Interviewer: Which surface does this minibinder cover on its target, the bacterial tyrosine recombinase XerC?

The target sequence: MMKNELEQLKREFLEYTEIEKGRALKTIENYDHYLSVFLNHTEVKRPKEITDEVVKEFRMWLNRQSTGNNKQTGETMSKKTQNYYLIALRAFLKYLARQNIESLPSERIELAKVGERSLDLISPTELSRLLDAPDLPAGRQEGNEVKTLRDKAILELLFSTGLRVSELCALNTDIDFSLGEFSIRGKGGKVRVVFISDEAKSALNKYLKARKDMNDALFVQVGKEIKSKEPSPLTRRSIERIVKHCAVKAGISKKVTPHVIRHSFATNLLSNGADLRSVQMLLGHANISTTQIYTHVTDKALRETHKKFHSRKI

The starting binder: MTKKERIKKNLKILIKYYKESKERYDRIVNGKPSSEDDGDYTPEELEELLELIRWLKYVIGVLKKKLKQ

Folding the sequences together gives this model.
Amino acid sequence: MMKNELEQLKREFLEYTEIEKGRALKTIENYDHYLSVFLNHTEVKRPKEITDEVVKEFRMWLNRQSTGNNKQTGETMSKKTQNYYLIALRAFLKYLARQNIESLPSERIELAKVGERSLDLISPTELSRLLDAPDLPAGRQEGNEVKTLRDKAILELLFSTGLRVSELCALNTDIDFSLGEFSIRGKGGKVRVVFISDEAKSALNKYLKARKDMNDALFVQVGKEIKSKEPSPLTRRSIERIVKHCAVKAGISKKVTPHVIRHSFATNLLSNGADLRSVQMLLGHANISTTQIYTHVTDKALRETHKKFHSRKI
Amino acid sequence: MTKKERIKKNLKILIKYYKESKERYDRIVNGKPSSEDDGDYTPEELEELLELIRWLKYVIGVLKKKLKQ
Repeated sequence: MMKNELEQLKREFLEYTEIEKGRALKTIENYDHYLSVFLNHTEVKRPKEITDEVVKEFRMWLNRQSTGNNKQTGETMSKKTQNYYLIALRAFLKYLARQNIESLPSERIELAKVGERSLDLISPTELSRLLDAPDLPAGRQEGNEVKTLRDKAILELLFSTGLRVSELCALNTDIDFSLGEFSIRGKGGKVRVVFISDEAKSALNKYLKARKDMNDALFVQVGKEIKSKEPSPLTRRSIERIVKHCAVKAGISKKVTPHVIRHSFATNLLSNGADLRSVQMLLGHANISTTQIYTHVTDKALRETHKKFHSRKI
Repeated sequence: MTKKERIKKNLKILIKYYKESKERYDRIVNGKPSSEDDGDYTPEELEELLELIRWLKYVIGVLKKKLKQ
């Protein structure tokens, strides 16, 4: 520790990232891991020892790392995962520069190019089948009516509102959707109003009427899913599995996730002619905001946009 | 304004967004930060940008097909 200047600087960088940049603890843990691997492999001790040649060797070493047990795979570390290490290194080098500590400039670190995949988006016909899938004969999950109603409500609500999976999981039974709208707290703690279709309202009411437990969470484990004496709120992974299962029931060969449904919500509105800014506001957009033009769109205008342009039939 | 005219308007804006987002992604990958971006992005933020780019490409395609009908 006392002999390794970079280890001390790493600790200071991690503190800076947590306290002054306000990053999540998981990000700090990840950066600590990635930088530790870099320092341990390269054995550099001082900032000036980080050179183009050191980084080139590290990138080559990363590219040759196995992703799992050698008995099951010959696969190496993905370009995506390699980039996680390089992003942490860049952030660290940028921190060093901010402290007037001479080292490799962060712009010398290029990220690995990740192959572009098209999104596996679904057609309007496939979407309609997906939304109706919980009503199909259950097969192996026979006889659980509450589960069918829950899964229907989940799919309808995701499509009607464009909610993120995390936002859906955070909903409680105390929401009042009788007026076709309710408020949620989104990314960054910002509150927004979401609007629901008649189909989603109907599905949600049927589910809540059939539900027997007293848990506050809107969506809970049902039947065989329950591990303890009482049902627990559904997790993000559980929602993802439900969506995948419904897609299989619907005969959809594509990979279907909750984000596919969210994209379908946005695409539906735009293809029906909704104004892009209204769609951005309905989705609670951090992601499209780099050219923010402040327009004051009222909740009434947003409700009318959703009502006018949202359709189960595209 | 007709439905077709609204879709044409959206398409122009989405194409501009796609180009801008792709240029931003390319700058980040190549280590050339913009003036607004201190280069202080996380792996998660980069993934969100890439997902946005993919969705923009897709929805542009959908709208173009709809206009040809």

Designer: It spans target helices around Y31, I87 and R90, a long loop through L111 and L121, and further helices around H263 and L276. The structures and outcomes here are a model's predictions, plausible but untested by experiment.

Interviewer: What does the binder variant K22→N/P43→V/K66→F do?

Designer: K22 forms a salt bridge with target E116, P43 rests on target Y31, Y84 and I87, and K66 hydrogen-bonds to target S271's backbone. Predicted affinity falls. Neither N22 nor F66 finds a steady partner, and V43 loses target Y31, so any of these edits could contribute.

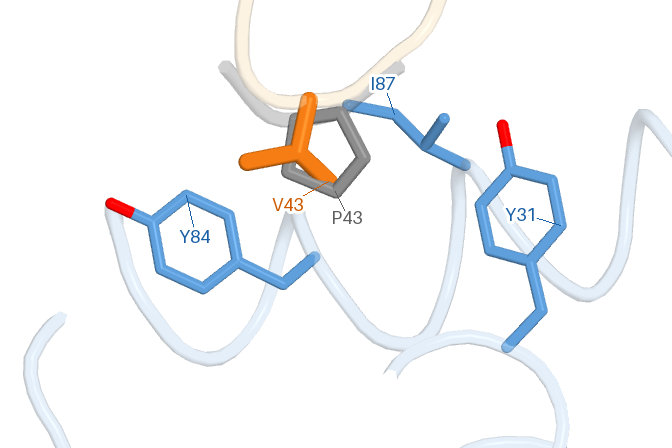
Binder P43→V beside target Y31, Y84 and I87, with the old side chain gray, the new one orange and target residues blue. Dashes in these pictures mark polar contacts in a single prediction; the text goes by what most predictions agree on, which may be fewer bonds.

Interviewer: And N10→F/I28→L/E44→N?

Designer: N10 hydrogen-bonds to target A274's backbone, I28's backbone bonds to target R90, and E44 grazes target T27 and N30. This variant scores below the start. L28 keeps its bond and N44 only brushes target K187. F10 lies against target G273 but cannot hydrogen-bond through its side chain, a plausible cost.

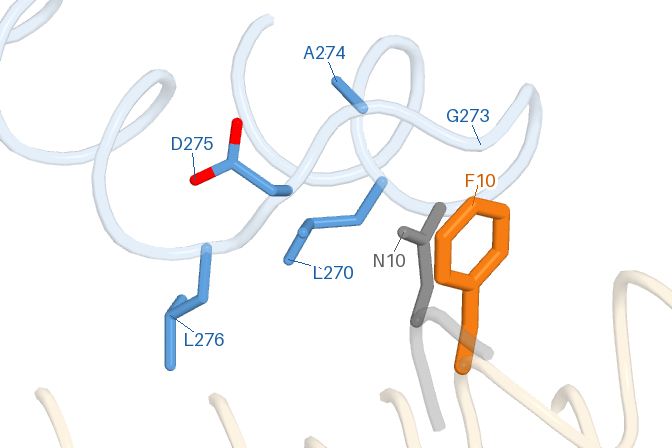
Binder N10→F near target G273, A274 and L276.

Interviewer: What about R6→K/W55→E/G61→V?

Designer: R6 touches target G273 and F309, bonding to G273's backbone. W55 contacts target H263, A266, T267 and L270, while G61 has no steady partner. The modelled interaction gets stronger, making this the best design so far. E55 forms a salt bridge with target R262, hydrogen-bonds to target H285 and stays against H263. V61 reaches target L119, and K6 retains only its packing on G273. Charge pairing and added hydrophobic contact may both help, though the edits arrive together.

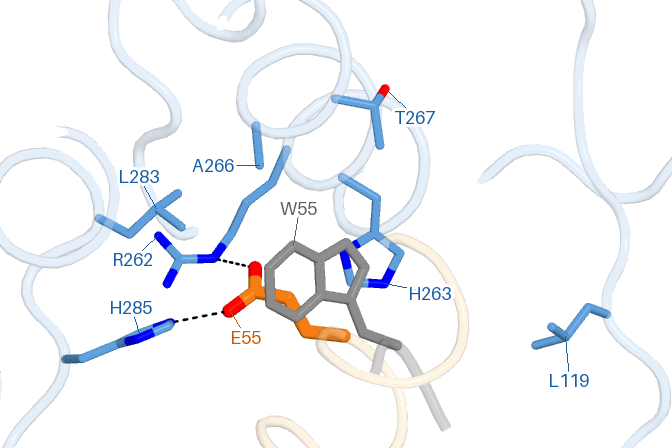
Binder W55→E among target R262, H263 and H285.

Interviewer: On that design, how does V29→M/P43→N/E48→S fare?

Designer: V29 sits against target L111 and K113, its backbone bonding to L111 and target R90. P43 occupies its patch, and E48 leans on target K187. The variant is predicted to bind worse. S48 hydrogen-bonds to K187, but M29 loses K113 and R90, and N43 keeps only target Y84. Polar asparagine probably suits that hydrophobic patch poorly.

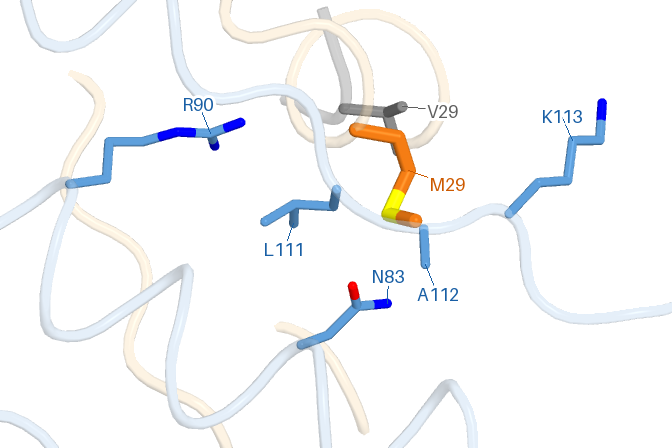
Binder V29→M near target R90, L111 and K113.

Interviewer: What happens with E20→Q/V29→A?

Designer: E20 skims target S289 and T291, while V29 has the contacts just described. Predicted affinity is lower. Q20 has no steady partner. A29 preserves both backbone bonds but stops packing on target L111 and K113, suggesting that side-chain bulk matters here too.

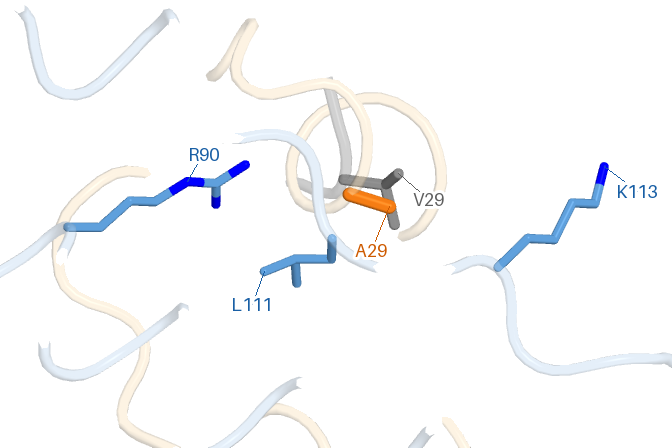
Binder V29→A beside target R90, L111 and K113.

Interviewer: And L14→I/P43→F?

Designer: L14 lies against target L276, and P43 against target Y31, Y84 and I87. Predicted affinity falls sharply. I14 keeps its partner, and F43 even adds target N30 and Y34. Elsewhere, binder N10 loses target L276, and binder Y18 loses its hydrogen bond to target E116. The large ring might shift the binder, but the contacts don't settle the cause.

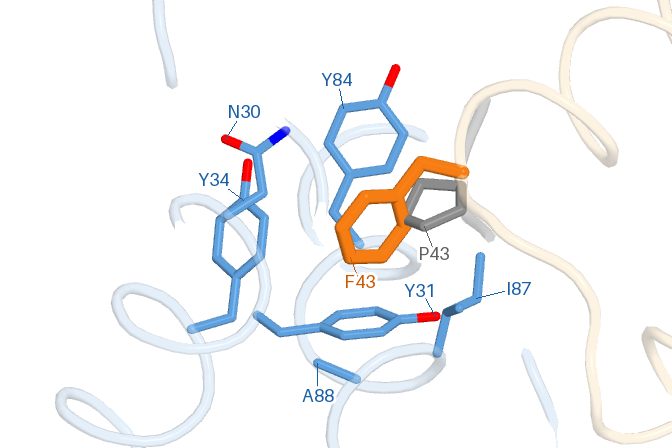
Binder P43→F among target N30, Y31, Y34, Y84 and I87.

Interviewer: How about E45→R/L63→I?

Designer: E45 forms a salt bridge with target R23, and L63 rests on target L270. The modelled interaction gets much weaker. Both replacements make only glancing contact. Arginine puts a positive charge near R23, and isoleucine's branching may fit less well against L270.

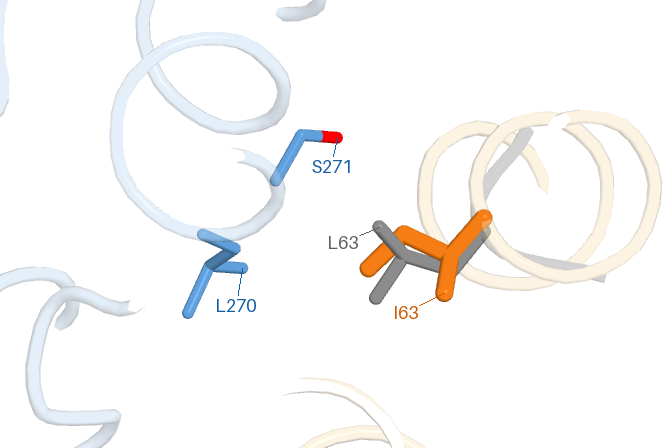
Binder L63→I near target L270 and S271.

Interviewer: What comes of E20→Q/D40→W/E44→S?

Designer: E20 has only faint contacts, D40 forms salt bridges with target K21 and K94, and E44 hydrogen-bonds to target N30. Predicted affinity is about the same, so the edits aren't kept. Q20 and S44 lack steady partners, while W40 spreads over target Y16, K21, A91, K94 and Y95. That packing may offset the lost polar contacts.

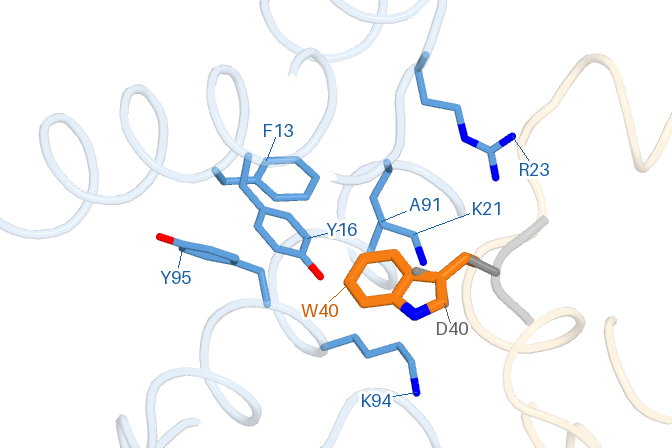
Binder D40→W among target Y16, K21, K94 and Y95.

Interviewer: And I13→L/Y58→W?

Designer: I13 touches target L276. Y58 lies against target L121 and H263 and hydrogen-bonds to target I122's backbone. The variant scores below the best design so far. L13 keeps its contact, and W58 adds target D120 and V260 but loses the hydrogen bond. Binder Y18 and K22 also let go of target E116. Those polar links may outweigh the extra packing.

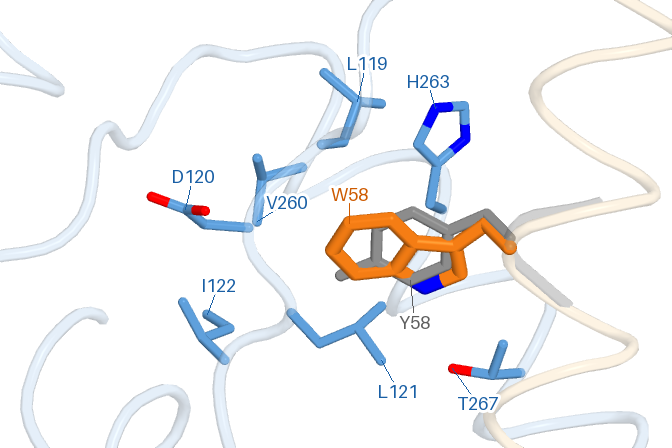
Binder Y58→W near target L121, I122, V260 and H263.

Interviewer: What does Y25→K/E51→Q do?

Designer: Y25 brushes target A112 and V114, and E51 brushes target H259. This variant is predicted to bind worse. K25 has no steady partner and Q51 remains peripheral, which explains little. The cost may be indirect, since binder Y18 loses target E116 and binder L52 loses target H285.

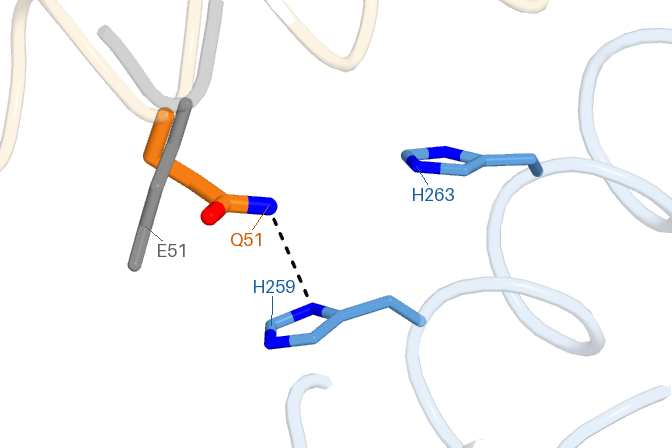
Binder E51→Q beside target H259 and H263.

Interviewer: What about Y17→Q/G39→L?

Designer: Y17 only grazes target Q280, H285 and S289, and G39 has no steady partner. Predicted affinity rises sharply, and this becomes the best design so far. Q17 hydrogen-bonds to target Q280 and rests on target I288, while L39 lies against target K94. Glutamine's flexible amide and leucine's hydrocarbon seem to engage underused surfaces, though their shares can't be separated.

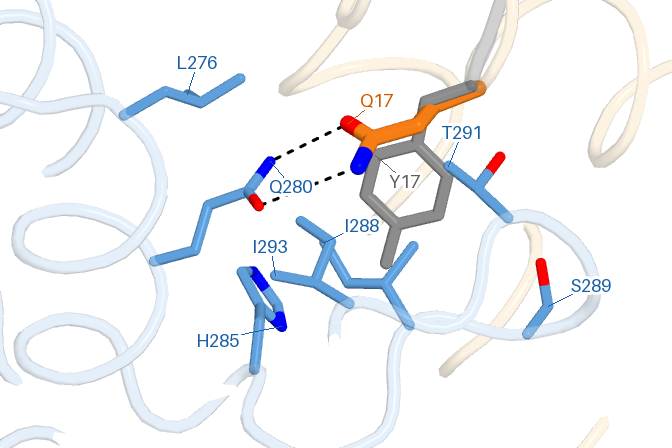
Binder Y17→Q near target Q280, H285 and I288.

Interviewer: From there, how does I28→V/S34→M fare?

Designer: I28 bonds to target R90 through its backbone, and S34 has no steady contact. Predicted affinity hardly changes, and neither edit is kept. V28 preserves the bond, probably because it doesn't rely on the side chain, and M34 finds no lasting partner.

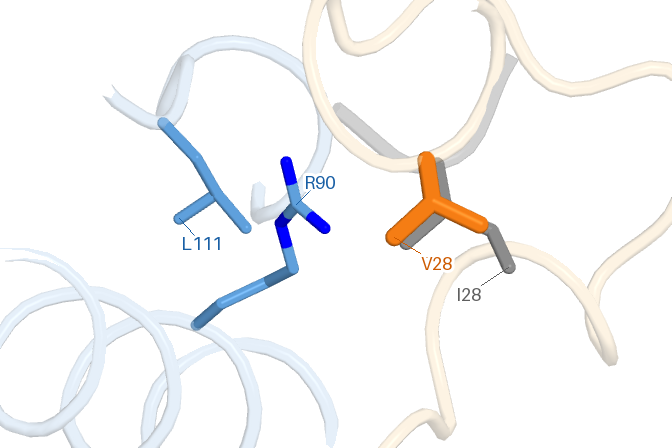
Binder I28→V beside target R90 and L111.

Interviewer: And E45→N/E55→K?

Designer: E45 pairs with target R23, while E55 pairs with target R262 and hydrogen-bonds to target H285. Predicted affinity is far lower. N45 scarcely reaches R23. K55 touches target H259 and H263 but brings a positive charge close to R262. Losing both salt bridges and adding repulsion is the likely explanation.

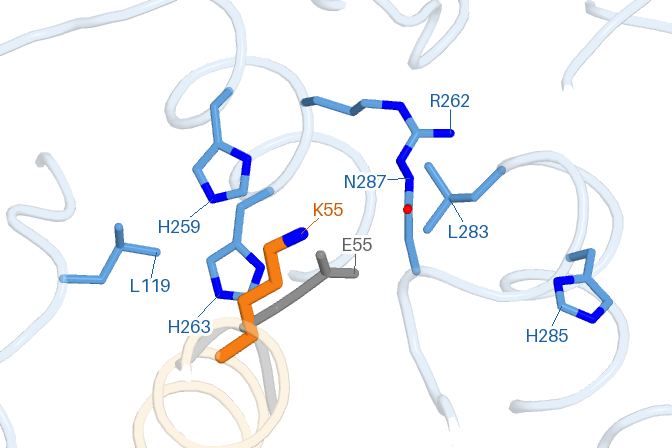
Binder E55→K among target H259, R262, H263 and H285.

Interviewer: What happens with Y41→M/V59→I?

Designer: Y41 lightly touches target Y31 and I87, and V59 rests on target T267. The variant scores level with the best design so far and isn't kept. M41 stays marginal, while I59 adds target A266, apparently a tolerated increase in size.

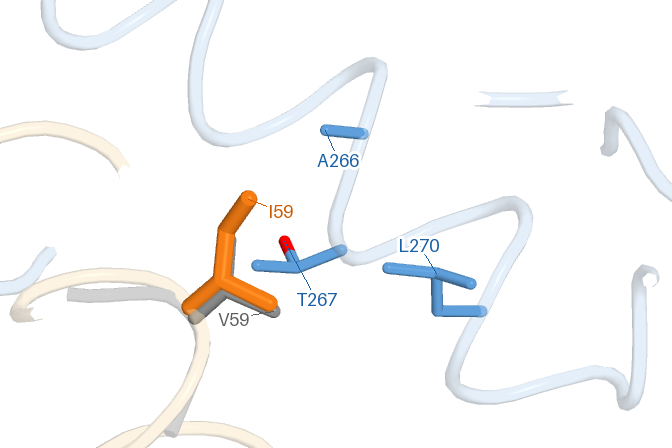
Binder V59→I near target A266, T267 and L270.

Interviewer: Which design is best overall?

Designer: The one carrying R6→K/Y17→Q/G39→L/W55→E/G61→V, which is predicted to bind far better than the start.

Its sequence: MTKKEKIKKNLKILIKQYKESKERYDRIVNGKPSSEDDLDYTPEELEELLELIRELKYVIVVLKKKLKQ

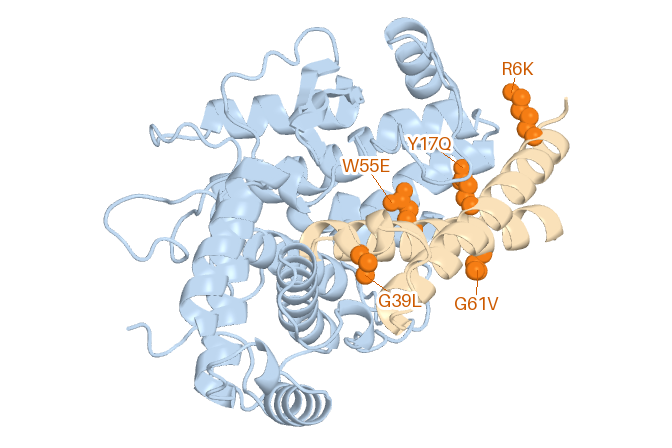
The whole final complex, with the target pale blue, the binder pale orange and side chains that differ from the start as orange spheres.

Interviewer: So what does this target want from a binder?

Designer: The predictions, all from combined edits, favor acidic side chains at binder positions 45 and 55, facing target R23 and R262. They also favor hydrogen-bonding side chains: binder N10, Q17 and Y58, meeting target A274, Q280 and I122. Binder Y18 and K22 hold target E116.

For packing, they favor binder V29 on target L111, compact P43 on target Y31, Y84 and I87, L39 on target K94, V61 on target L119, and L63 on target L270. Binder positions 28, 40 and 59 appear more tolerant. The predictions argue against positive charges facing those two arginines, replacing V29 or P43 with the residues tried, and assuming that a larger ring helps simply because it touches more.